Nanobody variants against a putative acyl-CoA thioester hydrolase

The starting design is a 116-residue nanobody that sits across several strands and adjoining loops of its target, a putative acyl-CoA thioester hydrolase from Hyphomicrobiales. All structures and binding effects here are computed predictions, and none comes from experiment.

Target sequence: MDASAAALPLVRTLTLPSEANLNGGVFGGWIMAELDKAAGLLGMRRARGACSTVAVENLRFLAPLRVGEEFSIYGEVESVGRSSMRLKLDGFAASPSGGEQRRVVEALFVSVALDADGRSRPVP

Starting nanobody: QLQLVESGGGLVQAGGSMRLSCAASGTIINYEMGWHRQAPGKQRELVAKIFRTNPDYDDSVKGRFTISRDNTKNTVYLQMNSLKVEDTAVYYCAAWDLVDYFKDYWGQGTQVTVSS

Modelled complex:
């Protein structure tokens, strides 16, 4: 997926030393948490309400994300079922001073639209 | 493919209780599970469904029926209390795939007959 200038990211943040692993890279658990936040934002907007992650598919770490880099997550709704949505996410790293983004992570999230009582409901 | 087999149906007097079971041939954790019923000459209607631990009931059965699931046994239950003659129907277990939205599965059904 191309992160063109016309698209806004779901998440854009600076990686900090607190997210570092022992080798100076960013901890994969932190990256997965940011992906879930991005899926939540995308899912809630598409469903016009609460949603919950029920599965993550095809999570692949494609390149290192290093401390001090800008991390951006873009996403799109791939398909919509009865109460579920398949959300395609791509994460990119870049220098915080600008420059080309490189793709560092991809995943497919499956989310279920919920009502106020936590029951499944149709995606509008 | 997931197979669903209902059991526990039969004849019961009005005001009585009955428990239906639905055994699945595989793991049900990624499915929303439910029960439908179809009375003679009527359309199949949703009775109860359960998303994870959150049940949802048709108004006609609220307070009388309880749906539950046991993911370790791949089994879904419907506890039916205070049965009425209008509860008479074939009861079907259903599973809706949360990950693959085009797949759903149905059992063959079990007859519940409530006599006055």
């Amino acid at each position: 997926m191309d992160a063109s200038a016309a698209a806004l990211p779901l998440v854009r943040t600076l990686t900090l030393p607190s997210e570092a692993n022992l080798n100076g890279g960013v901890f994969g658990g932190w990256i997965m948490a940011e992906l879930d936040k991005a899926a939540g934002l995308l899912g809630m907007r598409r469903a016009r309400g609460a949603c919950s992650t029920v599965a993550v598919e095809n999570l692949r770490f494609l390149a290192p994300l290093r401390v001090g880099e800008e991390f951006s997550i873009y996403g799109e709704v791939e398909s919509v079922g009865r109460s579920s949505m398949r959300l395609k996410l791509d994460g990119f790293a870049a220098s915080p001073s600008g420059g080309e983004q490189r793709r560092v992570v991809e995943a497919l999230f499956v989310s279920v639209a919920l009502d106020a009582d936590g029951r499944s409901r149709p995606v509008p | 493919q997931l197979q669903l087999v209902e059991s526990g149906g039969g004849l019961v007097q009005a005001g009585g209780s009955m428990r239906l079971s639905c055994a699945a041939s595989g793991t049900i954790i990624n499915y929303e599970m439910g029960w439908h019923r179809q009375a003679p000459g009527k359309q199949r209607e949703l009775v109860a469904k359960i998303f994870r631990t959150n049940p949802d009931y048709d108004d006609s059965v609220k307070g009388r029926f309880t749906i539950s699931r046991d993911n370790t046994k791949n089994t879904v239950y419907l506890q039916m209390n205070s049965l009425k003659v209008e509860d008479t129907a074939v009861y079907y277990c259903a599973a809706w795939d949360l990950v693959d939205y085009f797949k759903d599965y149905w059992g063959q059904g079990t007859q519940v007959t409530v006599s006055s």

Numbering runs sequentially along each chain, without an antibody scheme. The nanobody's CDR2 meets target Ser52 to Val54, Val112, Leu114 and the loop from Gly118 to Ser120, which CDR1 also reaches. CDR3 lies along the target stretch from Ser79 to Arg86 and extends to Val54 and Val112. Each variant swaps nanobody residues in the current lead, meaning the best design so far, and is compared with it.

Variant 1. Pro55 to Leu changes a CDR2 residue whose backbone hydrogen-bonds to target Arg119. The variant ranks worse than the starting design. It has no reliable pose, so its contacts are unknown, but proline's rigid ring may help position that backbone.

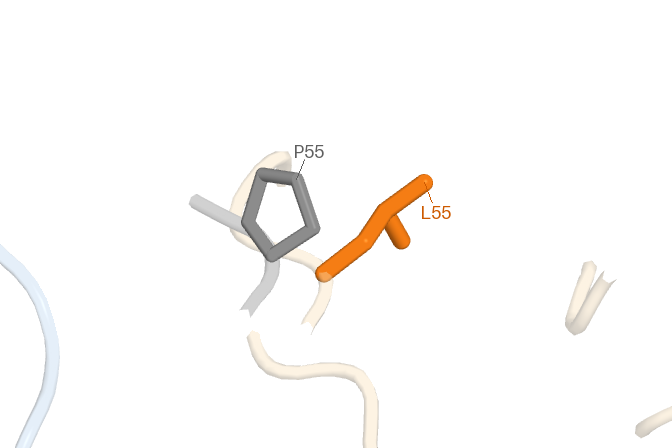
Pro55 to Leu, with the old side chain gray and the new one orange; target residues, blue in close-ups, are too distant to appear here. In every panel, a dashed line is a polar contact in that particular model; the description keeps to bonds found in a majority of the models.

Variant 2. Lys103 to Leu alters a CDR3 residue with no stable target contact. The swap is predicted to weaken binding. The nanobody's placement becomes uncertain, and the contacts do not explain why.

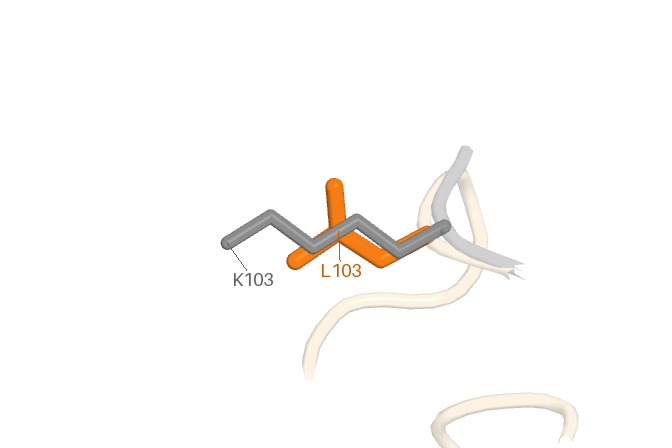
Lys103 to Leu, with no target residue near enough to draw.

Variant 3. Arg52 to Leu comes with Pro55 to Glu. Arg52 hydrogen-bonds to target Ser52 and the backbone of Thr53, while the Pro55 backbone bonds to target Arg119. The pair ranks worse and yields no dependable pose. Leucine cannot make arginine's side-chain hydrogen bonds, although either swap could be responsible.

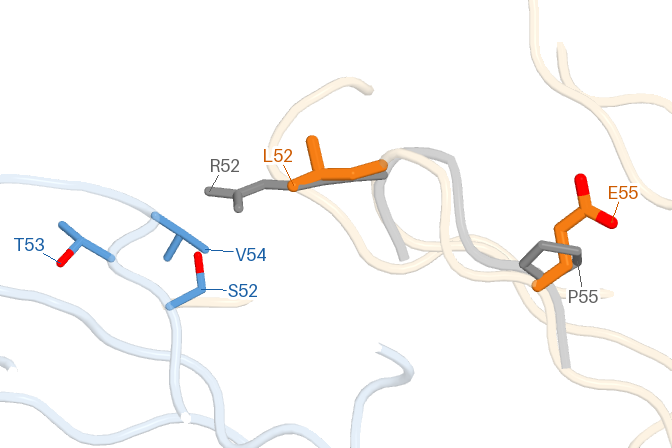
Arg52 to Leu and Pro55 to Glu, overlaid on the earlier pose beside target Ser52, Thr53 and Val54.

Variant 4. Glu32 to Gln is paired with Tyr101 to Trp. Glu32, in CDR1, hydrogen-bonds to target Ser120, and Tyr101, in CDR3, rests against target Ser79, Val80 and Gly81. Predicted binding weakens, and the new contacts are unresolved. The lost charge, the larger ring or both may be the cause.

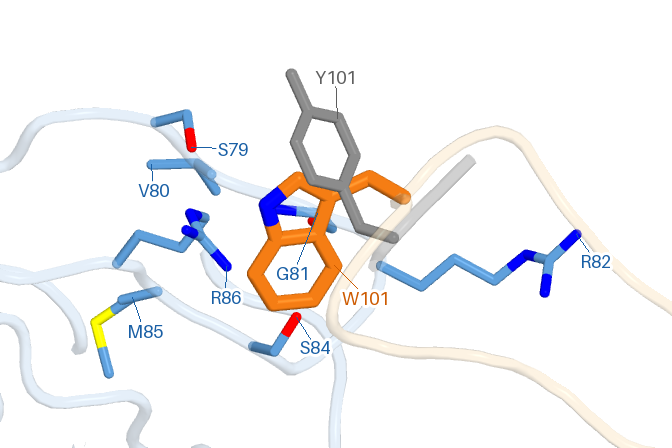
Tyr101 to Trp, overlaid on the earlier pose near target Ser79 to Arg82 and Ser84 to Arg86.

Variant 5. Lys49 to Ala shortens a CDR2 side chain that only grazes target Ser120. This ranks worse, with no settled placement. So faint a contact explains little, though lysine might support the nanobody residues around it.

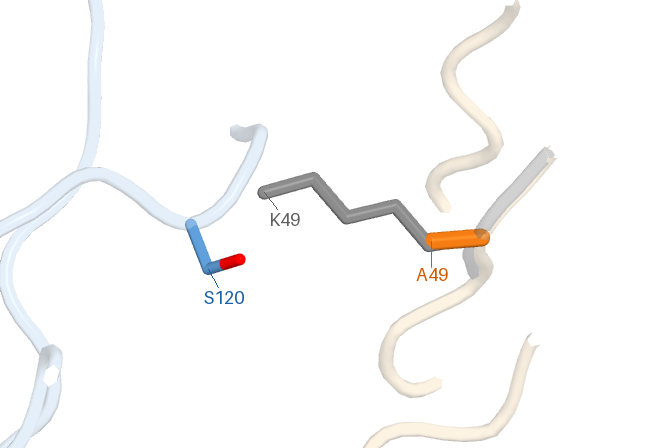
Lys49 to Ala, overlaid on the earlier pose near target Ser120.

Variant 6. Asp56 to Tyr replaces a CDR2 residue that lies against target Arg119 and forms a salt bridge with it. Binding is predicted to weaken. The complex cannot be modelled with confidence, but losing the charge pair is a plausible reason.

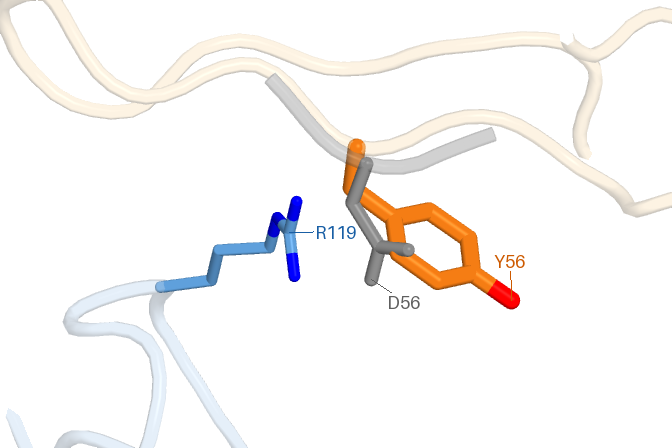
Asp56 to Tyr beside target Arg119.

Variant 7. Phe51 to Trp enlarges the CDR2 ring that nestles against target Val54, Val112, Leu114 and Ser120. The variant ranks worse and lacks a trustworthy pose. This largely hydrophobic patch may fit a phenyl ring more closely than the bulkier indole.

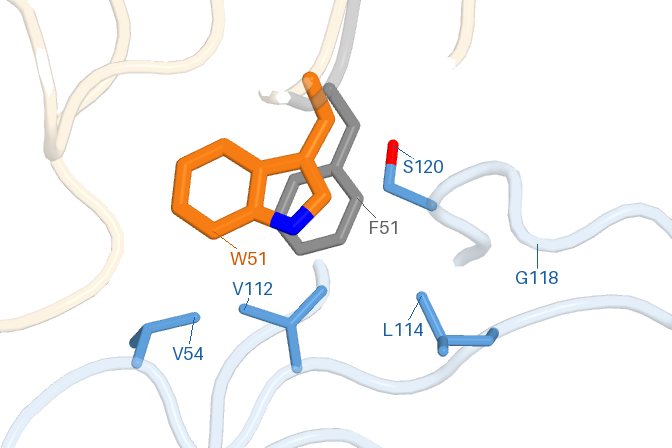
Phe51 to Trp, overlaid on the earlier pose among target Val54, Val112, Leu114 and Ser120.

Variant 8. Leu98 to Tyr changes a CDR3 residue that touches target Val54 and Val112 and hydrogen-bonds through its backbone to target Ser84. The swap is predicted to weaken binding. Where tyrosine settles is unclear, but it may be too long and polar for the space beside the valines.

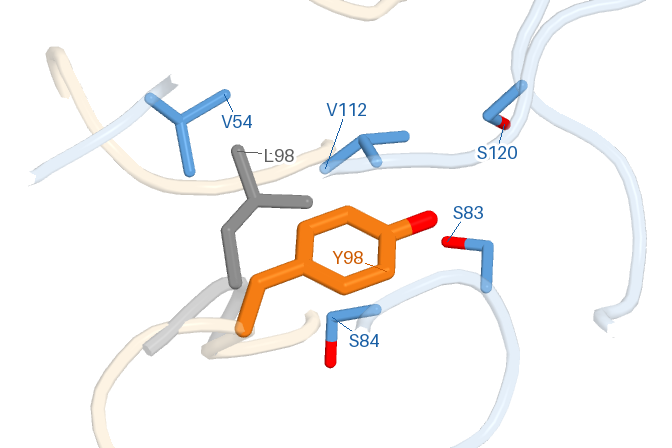
Leu98 to Tyr, overlaid on the earlier pose near target Val54, Ser84 and Val112.

Variant 9. Lys49 to Asp and Trp96 to Asp are made together. Lys49 brushes target Ser120, and Trp96, in CDR3, leans on target Arg82. The result ranks worse, with its position on the target in doubt. Replacing Lys49 is already unfavorable in variant 5, so the loss cannot be assigned to position 96.

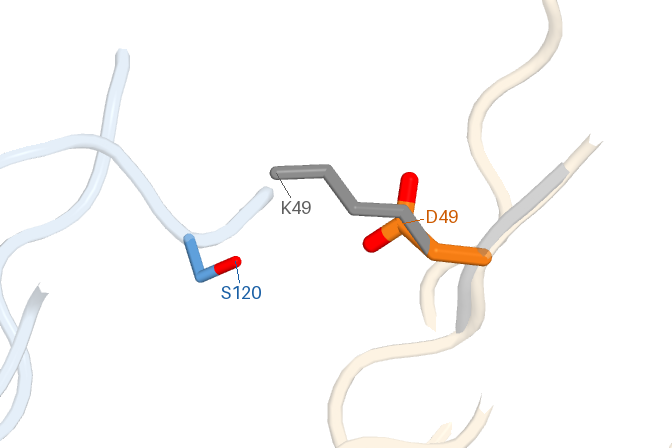
Lys49 to Asp, overlaid on the earlier pose near target Ser120.

Variant 10. Phe51 to Val accompanies Val99 to Thr. Phe51 covers the target's hydrophobic patch, and the backbone of Val99, in CDR3, hydrogen-bonds to target Arg86. Together they weaken predicted binding and leave no clear pose. Valine may cover too little of the patch, but the two effects are not separated.

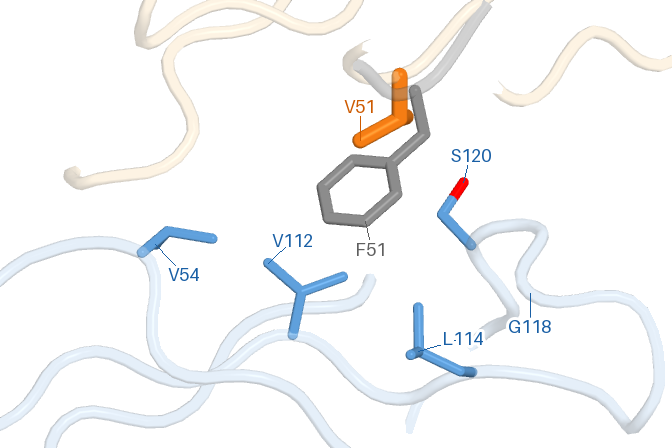
Phe51 to Val, overlaid on the earlier pose among target Val54, Val112, Leu114 and Ser120.

Variant 11. Leu98 to Gln puts an amide where leucine meets target Val54 and Val112. It ranks worse, and no new contacts can be assigned. Taken with the tyrosine result, this suggests that the site prefers a compact, nonpolar side chain.

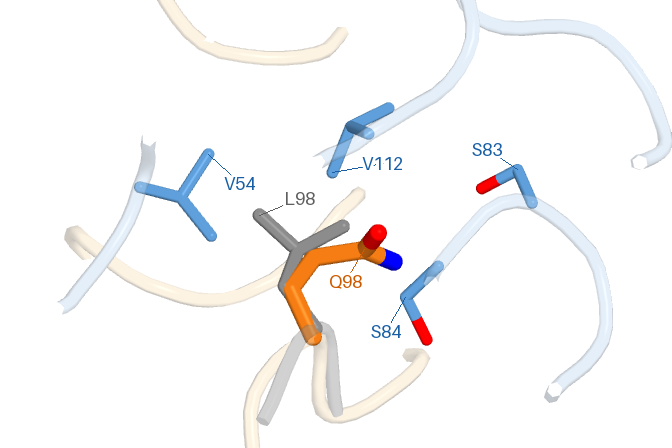
Leu98 to Gln, overlaid on the earlier pose near target Val54, Ser83, Ser84 and Val112.

Variant 12. Glu32 to Thr changes the residue that hydrogen-bonds to target Ser120. Weaker binding is predicted, so the starting design is still the current lead. The pose is uncertain, but the bond may depend on glutamate's reach or charge, and threonine has neither.

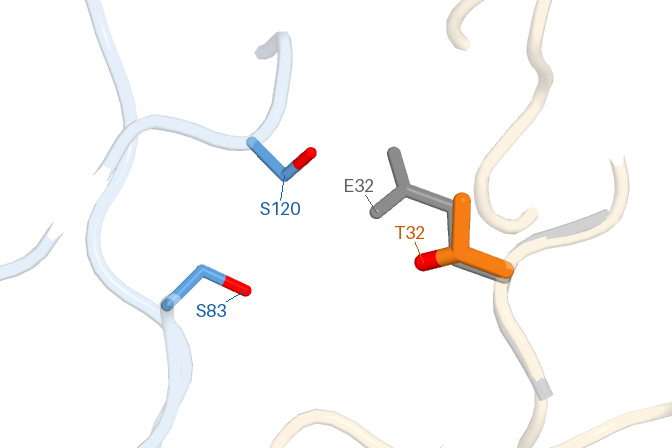
Glu32 to Thr, overlaid on the earlier pose near target Ser83 and Ser120.

Variant 13. Asp100 to Ser removes a charge from a CDR3 position with no lasting target contact. The variant ranks far better and becomes the current lead. Ser100 only skims target Glu57 and Arg86, but its neighbors change partners. Val99 now touches target Ala55, and Phe102 settles against target Val80 and Gly81. Leu98 loses contact with target Val54, as does Tyr101 with target Ser79 and Val80. Removing an acid near target Glu57 may relieve repulsion and let the loop seat differently.

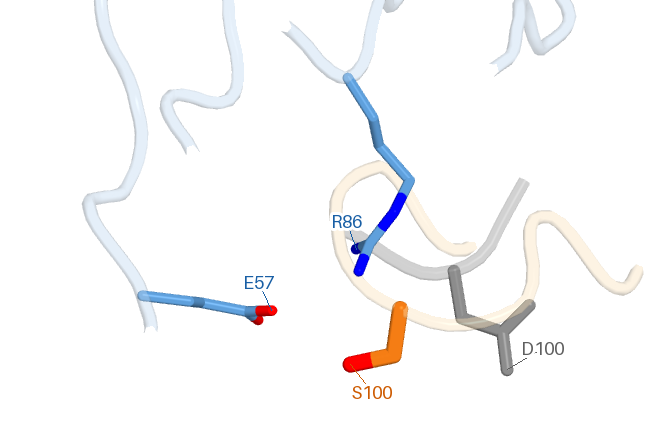
Asp100 to Ser with target Glu57 and Arg86.

Variant 14. Trp96 to Leu, made in the Ser100 lead, replaces the ring lying against target Arg82. It ranks far worse and cannot be placed reliably. A flat aromatic ring can stack with arginine's guanidinium group, an interaction that leucine probably fails to replace.

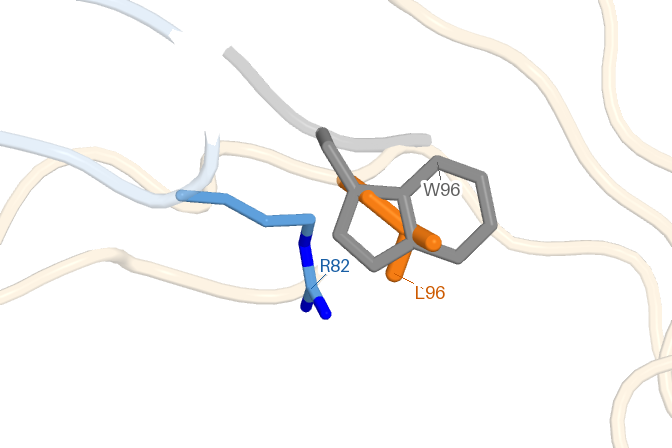
Trp96 to Leu, overlaid on the earlier pose beside target Arg82.

Variant 15. Phe51 to Leu substitutes an aliphatic chain for the ring contacting target Val54, Val112, Leu114 and Ser120. The swap is predicted to weaken binding greatly, and no convincing pose emerges. Since the tryptophan and valine variants also lose ground, the patch seems to need phenylalanine's shape as well as its hydrophobicity.

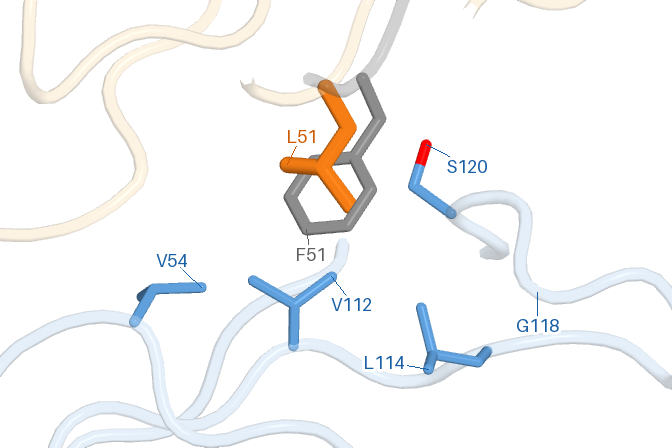
Phe51 to Leu among target Val54, Val112, Leu114, Gly118 and Ser120.

Variant 16. Tyr101 to Asp changes a residue that no longer holds a steady target contact in the current lead. This ranks better and is carried forward with Ser100. Asp101 makes no steady contact either, so the gain has no direct explanation at the interface. A small charged residue may simply suit a position facing solvent.

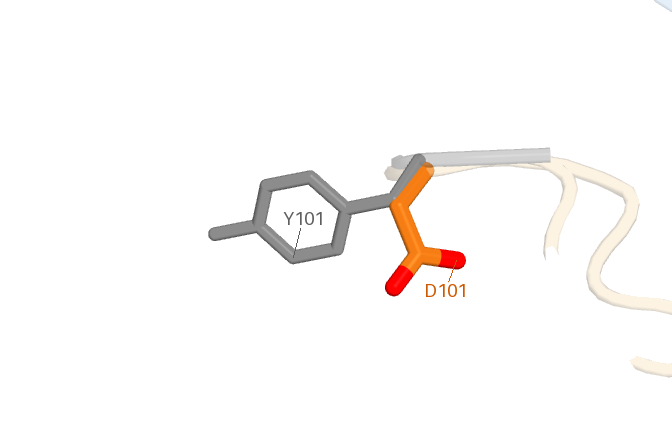
Tyr101 to Asp, with no target residue near enough to draw.

Variant 17. Trp96 to His is combined with Phe102 to Tyr. Trp96 rests on target Arg82, and Phe102 by now lies against target Val80, Gly81, Ser84 and Arg86. The pair is predicted to strengthen binding, and both swaps join the current lead. His96 stays against target Arg82 and adds a hydrogen bond to it. Tyr102 keeps the ring contacts and hydrogen-bonds to target Ser79 and to the backbones of Ser79 and Arg86. Leu98 also gains packing against target Ser84. Each swap retains a ring while adding polar bonds, which probably helps, but neither can be credited alone.

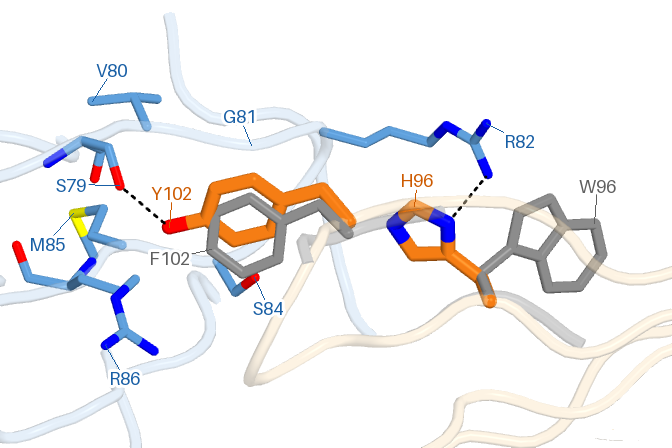
Trp96 to His and Phe102 to Tyr with target Ser79 to Arg82 and Ser84 to Arg86.

Variant 18. Tyr102 to Asn puts a short amide in place of the side chain that bonds to target Ser79 and Arg86 and covers Val80, Gly81 and Ser84. The variant ranks worse, leaving the current lead unchanged. Asn102 has no persistent target contact, and Leu98 loses its packing against target Ser84. Asparagine can form hydrogen bonds, but it likely lacks the reach and flat surface needed here.

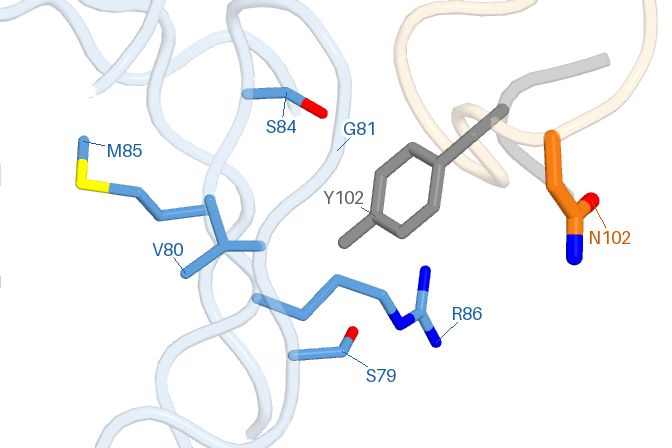
Tyr102 to Asn with target Ser79 to Gly81 and Ser84 to Arg86.

The best design overall is variant 17, which carries Trp96 to His, Asp100 to Ser, Tyr101 to Asp and Phe102 to Tyr, all in CDR3. It ranks far better than the start, and its interface is predicted with moderate confidence.

Final nanobody: QLQLVESGGGLVQAGGSMRLSCAASGTIINYEMGWHRQAPGKQRELVAKIFRTNPDYDDSVKGRFTISRDNTKNTVYLQMNSLKVEDTAVYYCAAHDLVSDYKDYWGQGTQVTVSS

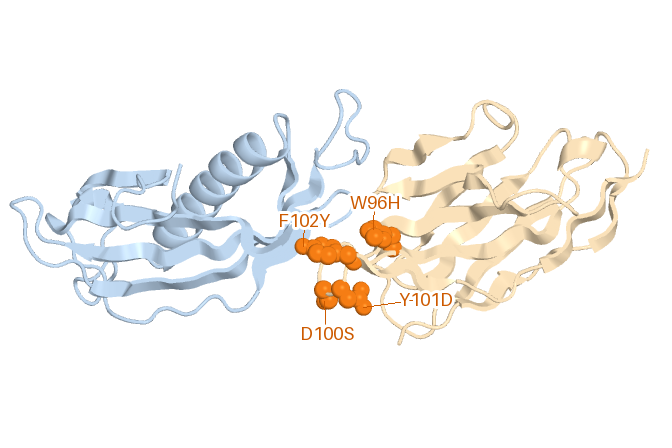
The final complex, with the target pale blue, the nanobody pale orange and the side chains that differ from the start as orange spheres.

Against this target, the predictions favor closely fitted hydrophobic side chains surrounded by polar contacts. Nanobody Phe51 suits the patch at target Val54, Val112 and Leu114. Compact, nonpolar Leu98 and Val99 touch the target's strands while their backbones bond to target Ser84 and Arg86. Rings that can hydrogen-bond are favored as a pair, with His96 against target Arg82 and Tyr102 reaching target Ser79 and Arg86. Within the same loop, small neutral serine is preferred at nanobody position 100, and aspartate is then preferred to tyrosine at 101.

Around this core, the best model keeps hydrogen bonds from Glu32 to target Ser120, from Arg52 to target Ser52 and Thr53, and from the Pro55 backbone to target Arg119, which Asp56 also touches. Asn54 bonds to the backbone of target Gly118 and Asp104 forms a salt bridge with target Arg82, though no variant tests either. On the nanobody, the predictions argue against resizing Phe51, putting polar side chains at 98, removing the ring at 96 or 102, shortening Glu32, and replacing Pro55 or Asp56 with something bulky. They also favor keeping Lys49 and Lys103, even though these make little or no contact with the target.